# Tuning an antibody Fv against ribosomal protein bS6

The target was bS6, a protein of the small ribosomal subunit, from Microscilla. The binder was an antibody Fv, with its VH and VL chains each numbered sequentially from the first residue.

Target sequence: MHLNNYETVFILTPVLSDEQIKDTVEKFQKILADNGAEIVHVDHWGMKKLAYPIKKKTSGVYTVVEFKAPSTIVKALETEYRRDERVMRHICIVLDKHAVAYNEKKRRKLSDKKVDEAATTEEK

Starting design: VH: EVQLVESGGGLVQPGGSLRLSCAASGFTFDDYVIHWVRQAPGKGLEWVASIYPGEGDTYYADSVKGRFTISADTSKNTAYLQMNSLRAEDTAVYYCARDDPSSSFGGFDYWGQGTLVTVSS VL: DIQMTQSPSSLSASVGDRVTITCRASQSILMFLAWYQQKPGKAPKLLIYSASRLQSGVPSRFSGSRSGTDFTLTISSLQPEDFATYYCQQFFGGQLTFGQGTKVEIK

This is the structural model for those sequences.
Amino acid sequence: MHLNNYETVFILTPVLSDEQIKDTVEKFQKILADNGAEIVHVDHWGMKKLAYPIKKKTSGVYTVVEFKAPSTIVKALETEYRRDERVMRHICIVLDKHAVAYNEKKRRKLSDKKVDEAATTEEK
Amino acid sequence: EVQLVESGGGLVQPGGSLRLSCAASGFTFDDYVIHWVRQAPGKGLEWVASIYPGEGDTYYADSVKGRFTISADTSKNTAYLQMNSLRAEDTAVYYCARDDPSSSFGGFDYWGQGTLVTVSS
Amino acid sequence: DIQMTQSPSSLSASVGDRVTITCRASQSILMFLAWYQQKPGKAPKLLIYSASRLQSGVPSRFSGSRSGTDFTLTISSLQPEDFATYYCQQFFGGQLTFGQGTKVEIK
């Protein structure tokens, strides 16, 4: 089975508690895993102002997931997004090798900053 | 057939007012966001204001807040831009355009042909 | 506000050339970007939405891509009708900002 690289973004309604947000994000991670996805990274952007209100909400909770999966994942994932009233907007796109490389580089820079900060803190 | 037709442009003195209209046809008006975008002569595109008539939500560019008001009459499938306290820098061709809020993350798929507003003393 | 910086501001090319136009966002906008074509005296026309999805009726020689905050419009083999000005627009922030435009001219 050939695996493609994907990035999915979903925006949750801002009226959810932190626990409800966590549960919803875990639900979609499980849907991905159950459909043969290898999750590469989950990026919790948190609450952001929307470009337009969606159902009179001016903010939403953004989550970005990078994963590898067979192409059958796209229909399965989008079906589950549409069924969930907590999901205000969603998209799934295919990443090319350059986008994958960019994402890895960005993650390494953030990881390097955390290691440097931890070492500095320990010395104090 | 999806159509957007702007009207109401003209010559106006600084400090004056104009009301632009965007008559829509060929789609369910309440399902789409309507935008106004302007283009000064020889310049680029600038977003001005948006309305989602089905929900009544409105948005404005910082450059026009407090001076311009966007509205819609769903019974006439028409959006309006009331422009007050006009300035020379408001001189532009004004386009209306639509955007499907249910589609993936934006894109104005149909545009009108524009109406010219000239603000000159 | 999110700034969209297009480059180049203009370019000259011949029919059949591969043309690449870049738009850079001042912060992450995910894939919330569209590309438009505008010919003199005409309204803009949507080419690409969601950074890389081709609008219905647009020739397949047009493509869009994203690498972080850098977005690229590519015309694989320039045709006479492609001489126009191209704009990007972001939909992530509340100010729906356009790039400054890129004019593609006949060499």
């Amino acid at each position: 089975m050939h695996l493609n690289n994907y990035e999915t973004v979903f925006i949750l309604t801002p009226v959810l508690s932190d626990e409800q947000i966590k549960d919803t994000v875990e639900k979609f991670q499980k849907i991905l895993a159950d459909n043969g996805a290898e999750i590469v990274h989950v990026d919790h952007w948190g609450m952001k102002k929307l470009a337009y209100p969606i159902k009179k909400k001016t903010s939403g909770v953004y989550t970005v997931v990078e994963f590898k999966a067979p192409s059958t994942i796209v229909k399965a994932l989008e079906t589950e997004y549409r069924r969930d009233e907590r999901v205000m907007r969603h998209i799934c796109i295919v990443l090319d090798k350059h986008a994958v490389a960019y994402n890895e580089k960005k993650r390494r820079k953030l990881s390097d900053k955390k290691v440097d900060e931890a070492a500095t803190t320990e010395e104090k | 057939e999806v159509q957007l037709v702007e009207s109401g442009g003209g010559l106006v003195q600084p400090g004056g007012s104009l009301r632009l209209s965007c008559a829509a046809s060929g789609f369910t008006f309440d399902d789409y966001v309507i935008h106004w975008v302007r283009q000064a002569p020889g310049k680029g595109l600038e977003w001005v204001a948006s309305i989602y008539p089905g929900e009544g939500d409105t948005y404005y560019a910082d450059s026009v807040k407090g001076r311009f008001t966007i509205s819609a009459d769903t019974s006439k499938n028409t959006a309006y831009l009331q422009m007050n306290s006009l300035r020379a820098e408001d001189t532009a061709v004004y386009y209306c355009a639509r955007d499907d809020p249910s589609s993936s993350f934006g894109g104005f798929d149909y545009w009108g042909q524009g109406t010219l507003v000239t603000v000159s003393s | 506000d999110i700034q969209m910086t297009q480059s180049p501001s203009s370019l000259s090319a011949s029919v059949g050339d591969r043309v690449t136009i870049t738009c850079r966002a001042s912060q992450s906008i995910l894939m919330f970007l569209a590309w438009y074509q505008q010919k003199p005296g005409k309204a803009p026309k949507l080419l690409i939405y969601s950074a890389s999805r081709l609008q219905s009726g647009v020739p397949s020689r047009f493509s869009g891509s994203r690498s972080g905050t850098d977005f690229t419009l590519t015309i694989s083999s320039l045709q006479p009708e492609d001489f126009a000005t191209y704009y990007c627009q972001q939909f992530f922030g509340g100010q729906l900002t356009f790039g400054q435009g890129t004019k593609v001219e006949i060499k």

At the start, VL lay across the target's strands. VL Leu30, Met31, Phe32 and Phe92 covered a largely hydrophobic surface formed by target Val9, Trp45, Tyr62, Val64, Ile91 and Ile93, and VL Arg66 made a salt bridge with target Glu7. VH Val33, Asp57, Tyr59 and Asp99 gathered around the target loop carrying Tyr52 and Pro53, while VH Phe105 rested on the strand from target Arg89 to Ile91.

All structures and outcomes here are a model's predictions, unverified by experiment. Each step changed the best design so far, called the reference, and was compared with it.

## Step 1: VH F105Y + VL M31S

In the model, VH F105Y + VL M31S made the binder stickier toward the target. VH Phe105 had lain against target Arg89, His90 and Ile91, but the tyrosine found no lasting contact. VL Met31 had reached target Val9, Ile91 and Ile93, and the smaller serine kept only Ile93.

Nearby, VL Phe32 moved from target Tyr62 to Arg89 and Ile91, and VL Arg53 stopped touching Ile91. The changes may have made room for Phe32, though the contacts do not clearly explain the gain, and neither change can be credited alone. Both entered the reference.

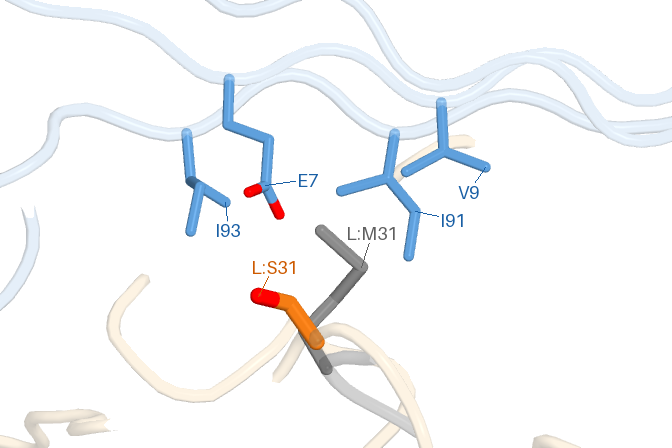
VL M31S near target Glu7, Val9, Ile91 and Ile93, with the old side chain in gray, the new one in orange and target residues in blue. Throughout, dashed lines are the polar contacts of just the one model drawn; the text counts only contacts that most of the models share.

## Step 2: VH D99V + S102N

The thing to know about VH D99V + S102N is that it weakened the predicted interaction. VH Asp99 had hydrogen-bonded to target Tyr52, which valine could only lean against. VH Ser102 had grazed target Met88 and His90, whereas asparagine brushed Lys55.

VH Tyr52 gained contact with target Pro53, and VL Phe32 with target Tyr62, but VH Glu55 and Asp57 let go of target Lys55 and Lys56, respectively. A looser hold on this loop is a plausible cause. The pair was dropped.

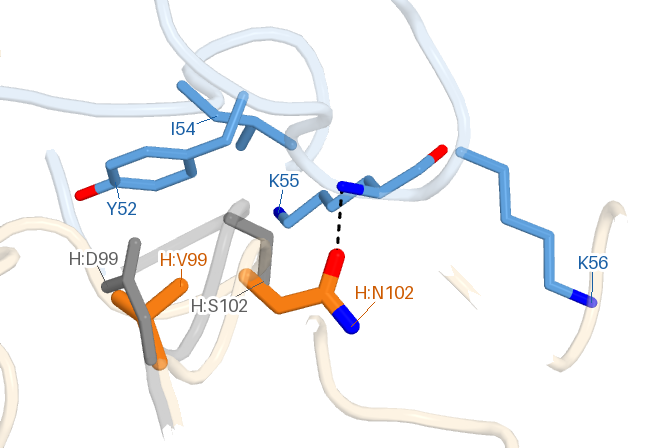
VH D99V + S102N with target Tyr52, Ile54, Lys55 and Lys56, the old binder overlaid on the new pose.

## Step 3: VH E55I + S104Y

The VH E55I + S104Y variant showed reduced predicted binding. VH Ile55 touched target Lys55 as the glutamate had, but lost the backbone hydrogen bond to Lys56. VH Tyr104 spread over target Met88, Arg89 and His90, giving up the serine's backbone-to-backbone bond with His90. The added surface may not have repaid the lost hydrogen bonds, and the reference stood.

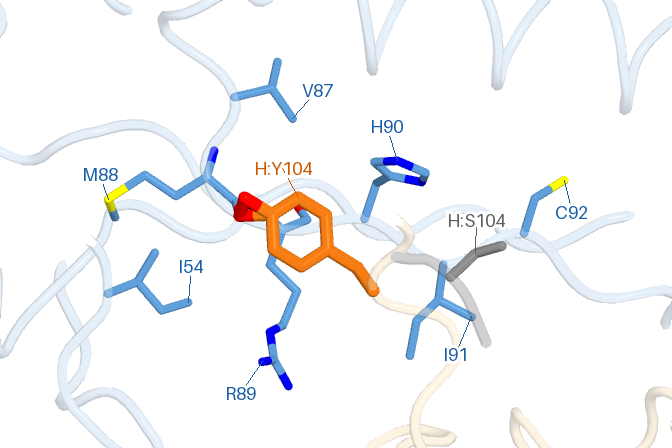
VH S104Y beside target Met88, Arg89, His90 and Ile91.

## Step 4: VH D99Y + VL L30S

VH D99Y + VL L30S rendered the binder less sticky in the prediction. VH Tyr99 preserved the hydrogen bond to target Tyr52 and added one to Arg89. VL Leu30 had nestled among target Val9, Trp45, Tyr62 and Val64, while serine retained only Trp45 and hydrogen-bonded to Glu7.

Elsewhere, VL Phe91 and Phe92 gained backbone hydrogen bonds and VH Tyr105 reached target Glu78. However, VL Arg53 lost its salt bridge to Glu78, and VL Leu96 left target Tyr52. Stripping leucine from a hydrophobic patch was a likely cost, though either change could be responsible. Neither was kept.

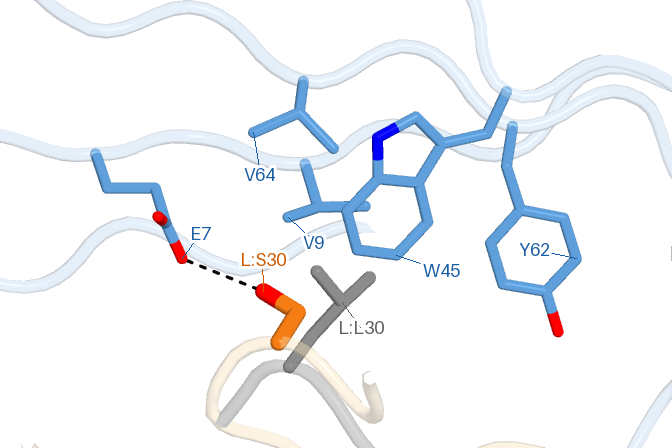
VL L30S among target Glu7, Val9, Trp45, Tyr62 and Val64.

## Step 5: VH Y59V

The main point about VH Y59V is that it strengthened the modelled interaction. The tyrosine in CDR-H2 had pressed against target Ala51, Tyr52 and Pro53, and valine only skimmed the last two. Less contact does not itself explain a gain, but the large ring may have crowded the loop. Val59 was carried forward.

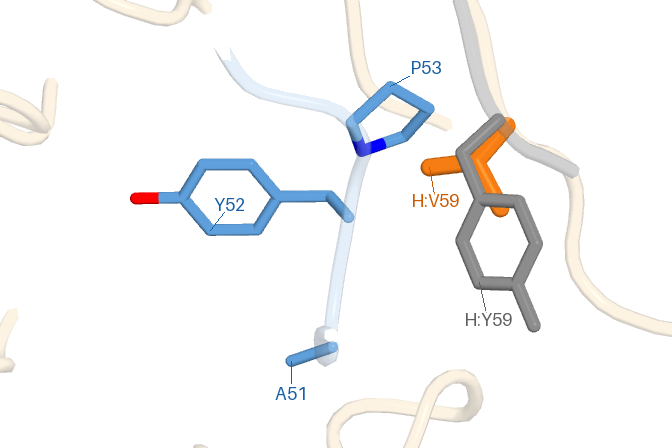
VH Y59V next to target Ala51, Tyr52 and Pro53.

## Step 6: VL G93N

The VL G93N variant showed essentially unchanged predicted binding. Gly93, in CDR-L3, had grazed target Ala51, and asparagine extended that light touch to Lys49 and Leu50. VL Phe92 gained a backbone-to-backbone hydrogen bond with Ala51, while VH Asp99 lost the salt bridge it made with target Arg89 in the reference. These effects may have cancelled, and glycine stayed.

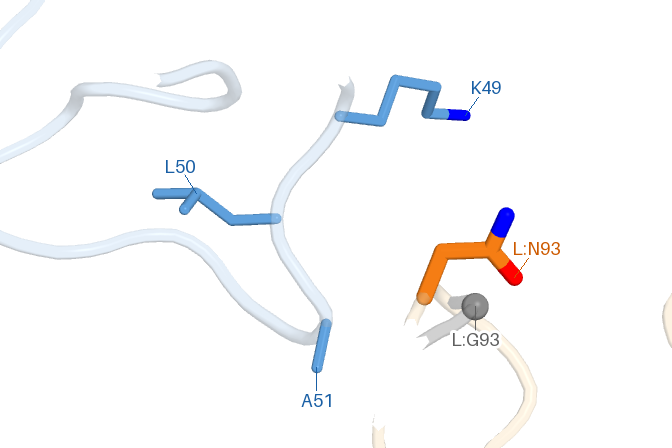
VL G93N alongside target Lys49, Leu50 and Ala51.

## Step 7: VL G93R

As modelled, VL G93R left the binder less sticky. Where glycine had skimmed only target Ala51, arginine reached along Lys48 to Ala51 without engaging firmly. VH Tyr52 also gained contact with target Ile54. A long, positively charged side chain probably fitted poorly beside the lysines, and the change was discarded.

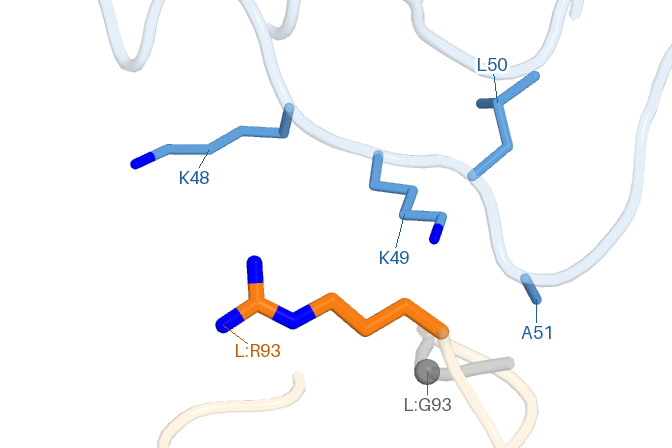
VL G93R with target Lys48, Lys49, Leu50 and Ala51.

## Step 8: VH Y52F + P101R

What matters about VH Y52F + P101R is that it greatly weakened the predicted interaction. VH Tyr52 had lightly met target Pro53, Ile54 and Lys55, and phenylalanine settled against target Tyr52 and Pro53. VH Pro101 had rested on target Tyr52, but arginine found no stable partner.

VH Asp99 lost its salt bridge to target Arg89, despite new contacts from VH Glu55, VH Ser104 and VL Phe91. Losing proline's rigidity and adding positive charge near Arg89 could have unsettled CDR-H3, although the changes were not tested separately. Both were left behind.

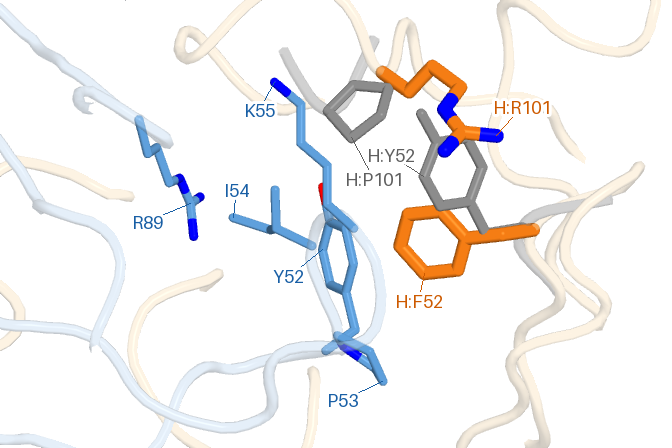
VH Y52F + P101R around target Tyr52, Pro53, Ile54, Lys55 and Arg89.

## Step 9: VH V33F + VL S28Q

The VH V33F + VL S28Q variant showed sharply reduced predicted binding. VH Phe33 touched target Tyr52 as valine had, and VL Gln28 met target Trp45 more fully than serine. However, VH Pro101 lost target Tyr52, and the salt bridge from VH Asp99 to target Arg89 disappeared. The bulky phenylalanine may have pushed these neighbors aside, but a role for the glutamine cannot be excluded. The reference was retained.

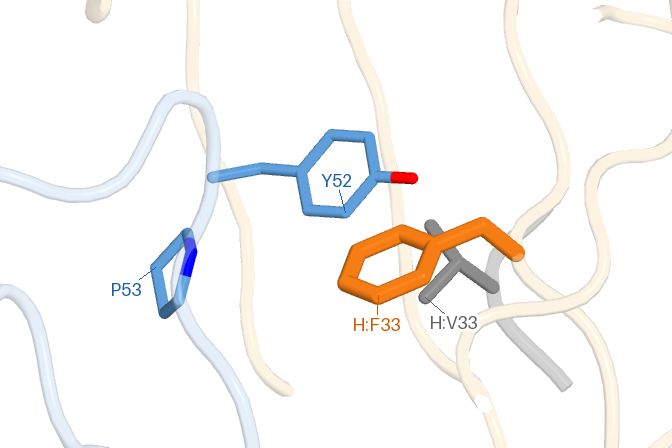
VH V33F by target Tyr52 and Pro53.

## Step 10: VL L96Y

VL L96Y was predicted to make the binder far less sticky. Leu96, in CDR-L3, had sat against target Tyr52. With tyrosine there, the model could not place the binder reliably, so there were no new contacts to interpret. Perhaps the space around target Tyr52 could not take another ring. Leucine remained.

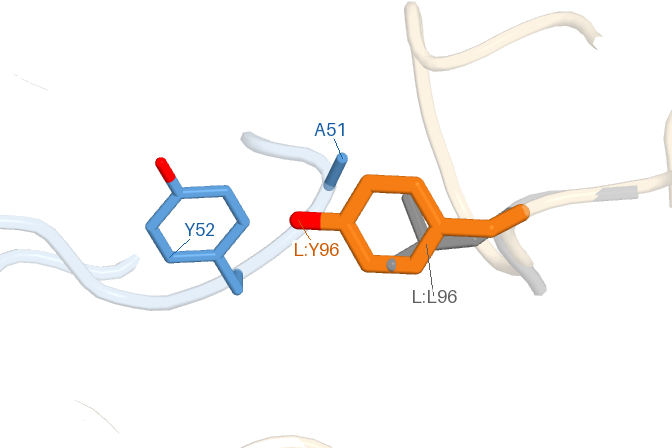
VL L96Y near target Ala51 and Tyr52.

## Step 11: VH E55Y

The thing to know about VH E55Y is that it greatly strengthened the computed interaction. Like the glutamate, tyrosine lay against target Lys55 and hydrogen-bonded through its backbone to Lys56. Neighboring VH Tyr52 now also sat firmly against target Ile54 and Lys55.

The glutamate had shown no salt bridge to either lysine, so its charge may have contributed little. An aromatic ring offers a broad face to a lysine's hydrocarbon stem, and this one preserved the backbone bond that was missing with isoleucine in step 3. Tyr55 joined the reference.

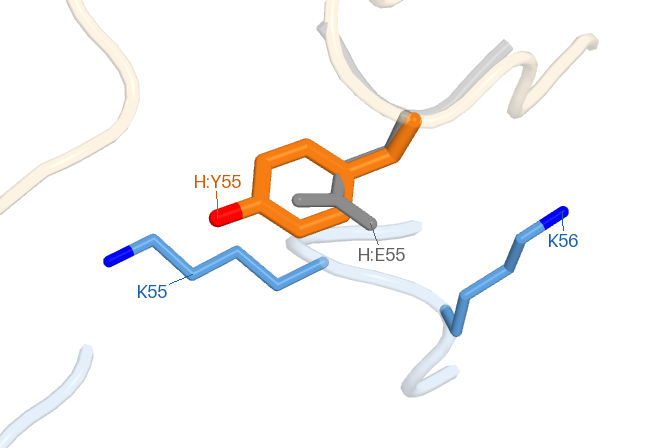
VH E55Y with target Lys55 and Lys56.

## Step 12: VL S31N

The VL S31N variant showed reduced binding in the model. Asparagine kept serine's contact with target Ile93, added Ile91 and hydrogen-bonded to Glu7. These contacts do not account for the decline, though burying a polar amide against isoleucines may have been costly. Serine was kept.

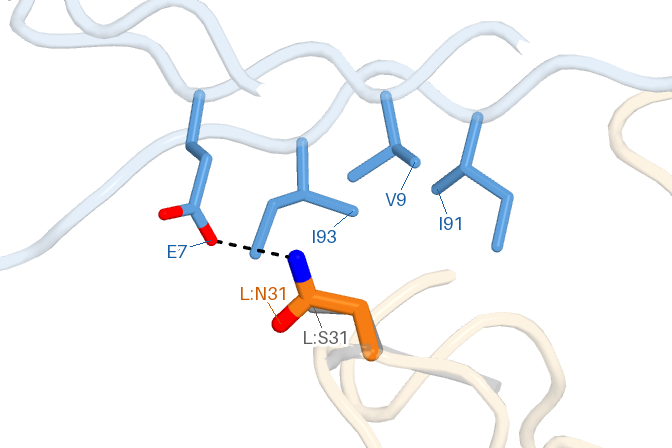
VL S31N among target Glu7, Val9, Ile91 and Ile93.

## Step 13: VH D99M

In the prediction, VH D99M rendered the binder much less sticky. Aspartate had supplied a hydrogen bond to target Tyr52 and a salt bridge to Arg89, whereas methionine merely touched Tyr52. VH Val33 and His35 also lost target Tyr52, and VH Tyr52 lost target Lys55.

This lone change suggests that the small, acidic side chain helped seat the target loop, consistent with the declines in steps 2 and 4. Aspartate stayed.

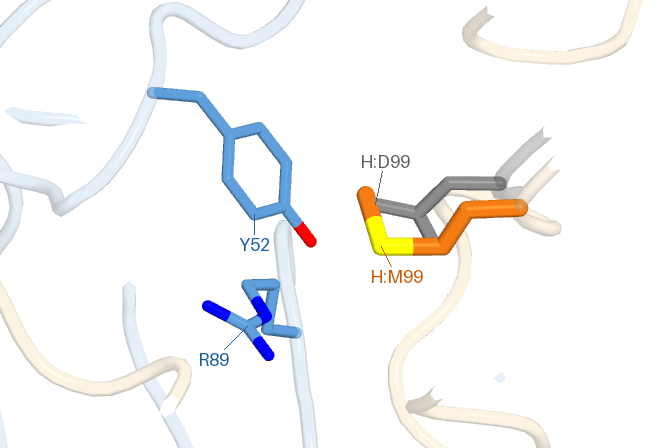
VH D99M with target Tyr52 and Arg89.

## Step 14: VL G93Y

The upshot of VL G93Y is that it weakened the predicted interaction. Tyrosine lay against target Lys49, replacing glycine's faint contact with Ala51. Since asparagine was tolerated while arginine and tyrosine were not, bulk seems the likeliest problem. The change was not adopted.

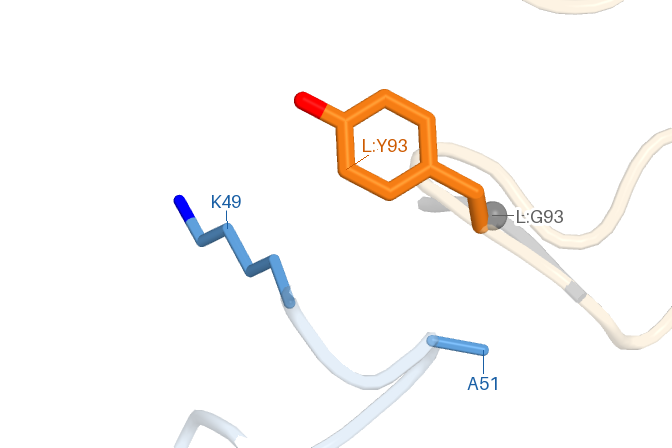
VL G93Y near target Lys49 and Ala51.

## The final design

The best design overall came from step 11 and carried VH E55Y + Y59V + F105Y with VL M31S. It was predicted to bind far better than the starting design, with a confidently modelled interface.

Final design: VH: EVQLVESGGGLVQPGGSLRLSCAASGFTFDDYVIHWVRQAPGKGLEWVASIYPGYGDTVYADSVKGRFTISADTSKNTAYLQMNSLRAEDTAVYYCARDDPSSSYGGFDYWGQGTLVTVSS VL: DIQMTQSPSSLSASVGDRVTITCRASQSILSFLAWYQQKPGKAPKLLIYSASRLQSGVPSRFSGSRSGTDFTLTISSLQPEDFATYYCQQFFGGQLTFGQGTKVEIK

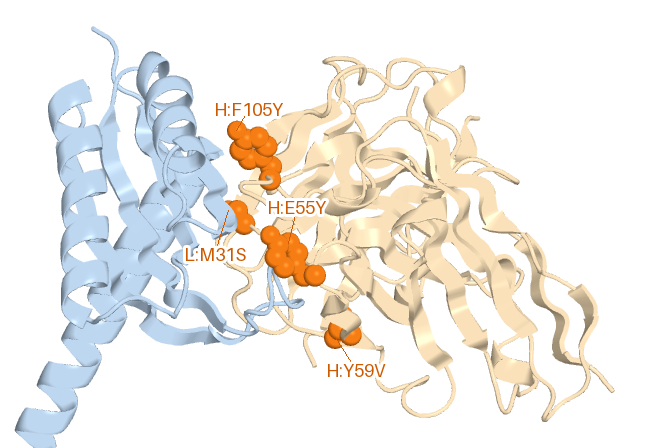
The whole final complex, with the target in pale blue, the binder in pale orange and side chains that differ from the start as orange spheres.

## What this target wants

The predictions favor a snug pocket for target Tyr52, lined by VH Val33, His35, Val59 and Pro101 and VL Leu96. They favor aspartate at VH 99, bonding to target Tyr52 and Arg89, and a compact valine over tyrosine at VH 59. Along target Ile54 to Lys56, they favor tyrosine at VH 55, supported by VH Tyr52 and by hydrogen bonds from VH Asp57 to the target backbone.

On the strands, the favored design uses hydrophobic VL Leu30, Phe32 and Phe92, with a small serine at VL 31. At the edges, VL Arg53 and Arg66 pair with target Glu78 and Glu7, respectively.

The predictions argue against extra bulk around target Tyr52, replacing VH Asp99 with a hydrophobic residue, asparagine at VL 31 and large side chains at VL 93. Added contacts alone were a poor guide to predicted binding.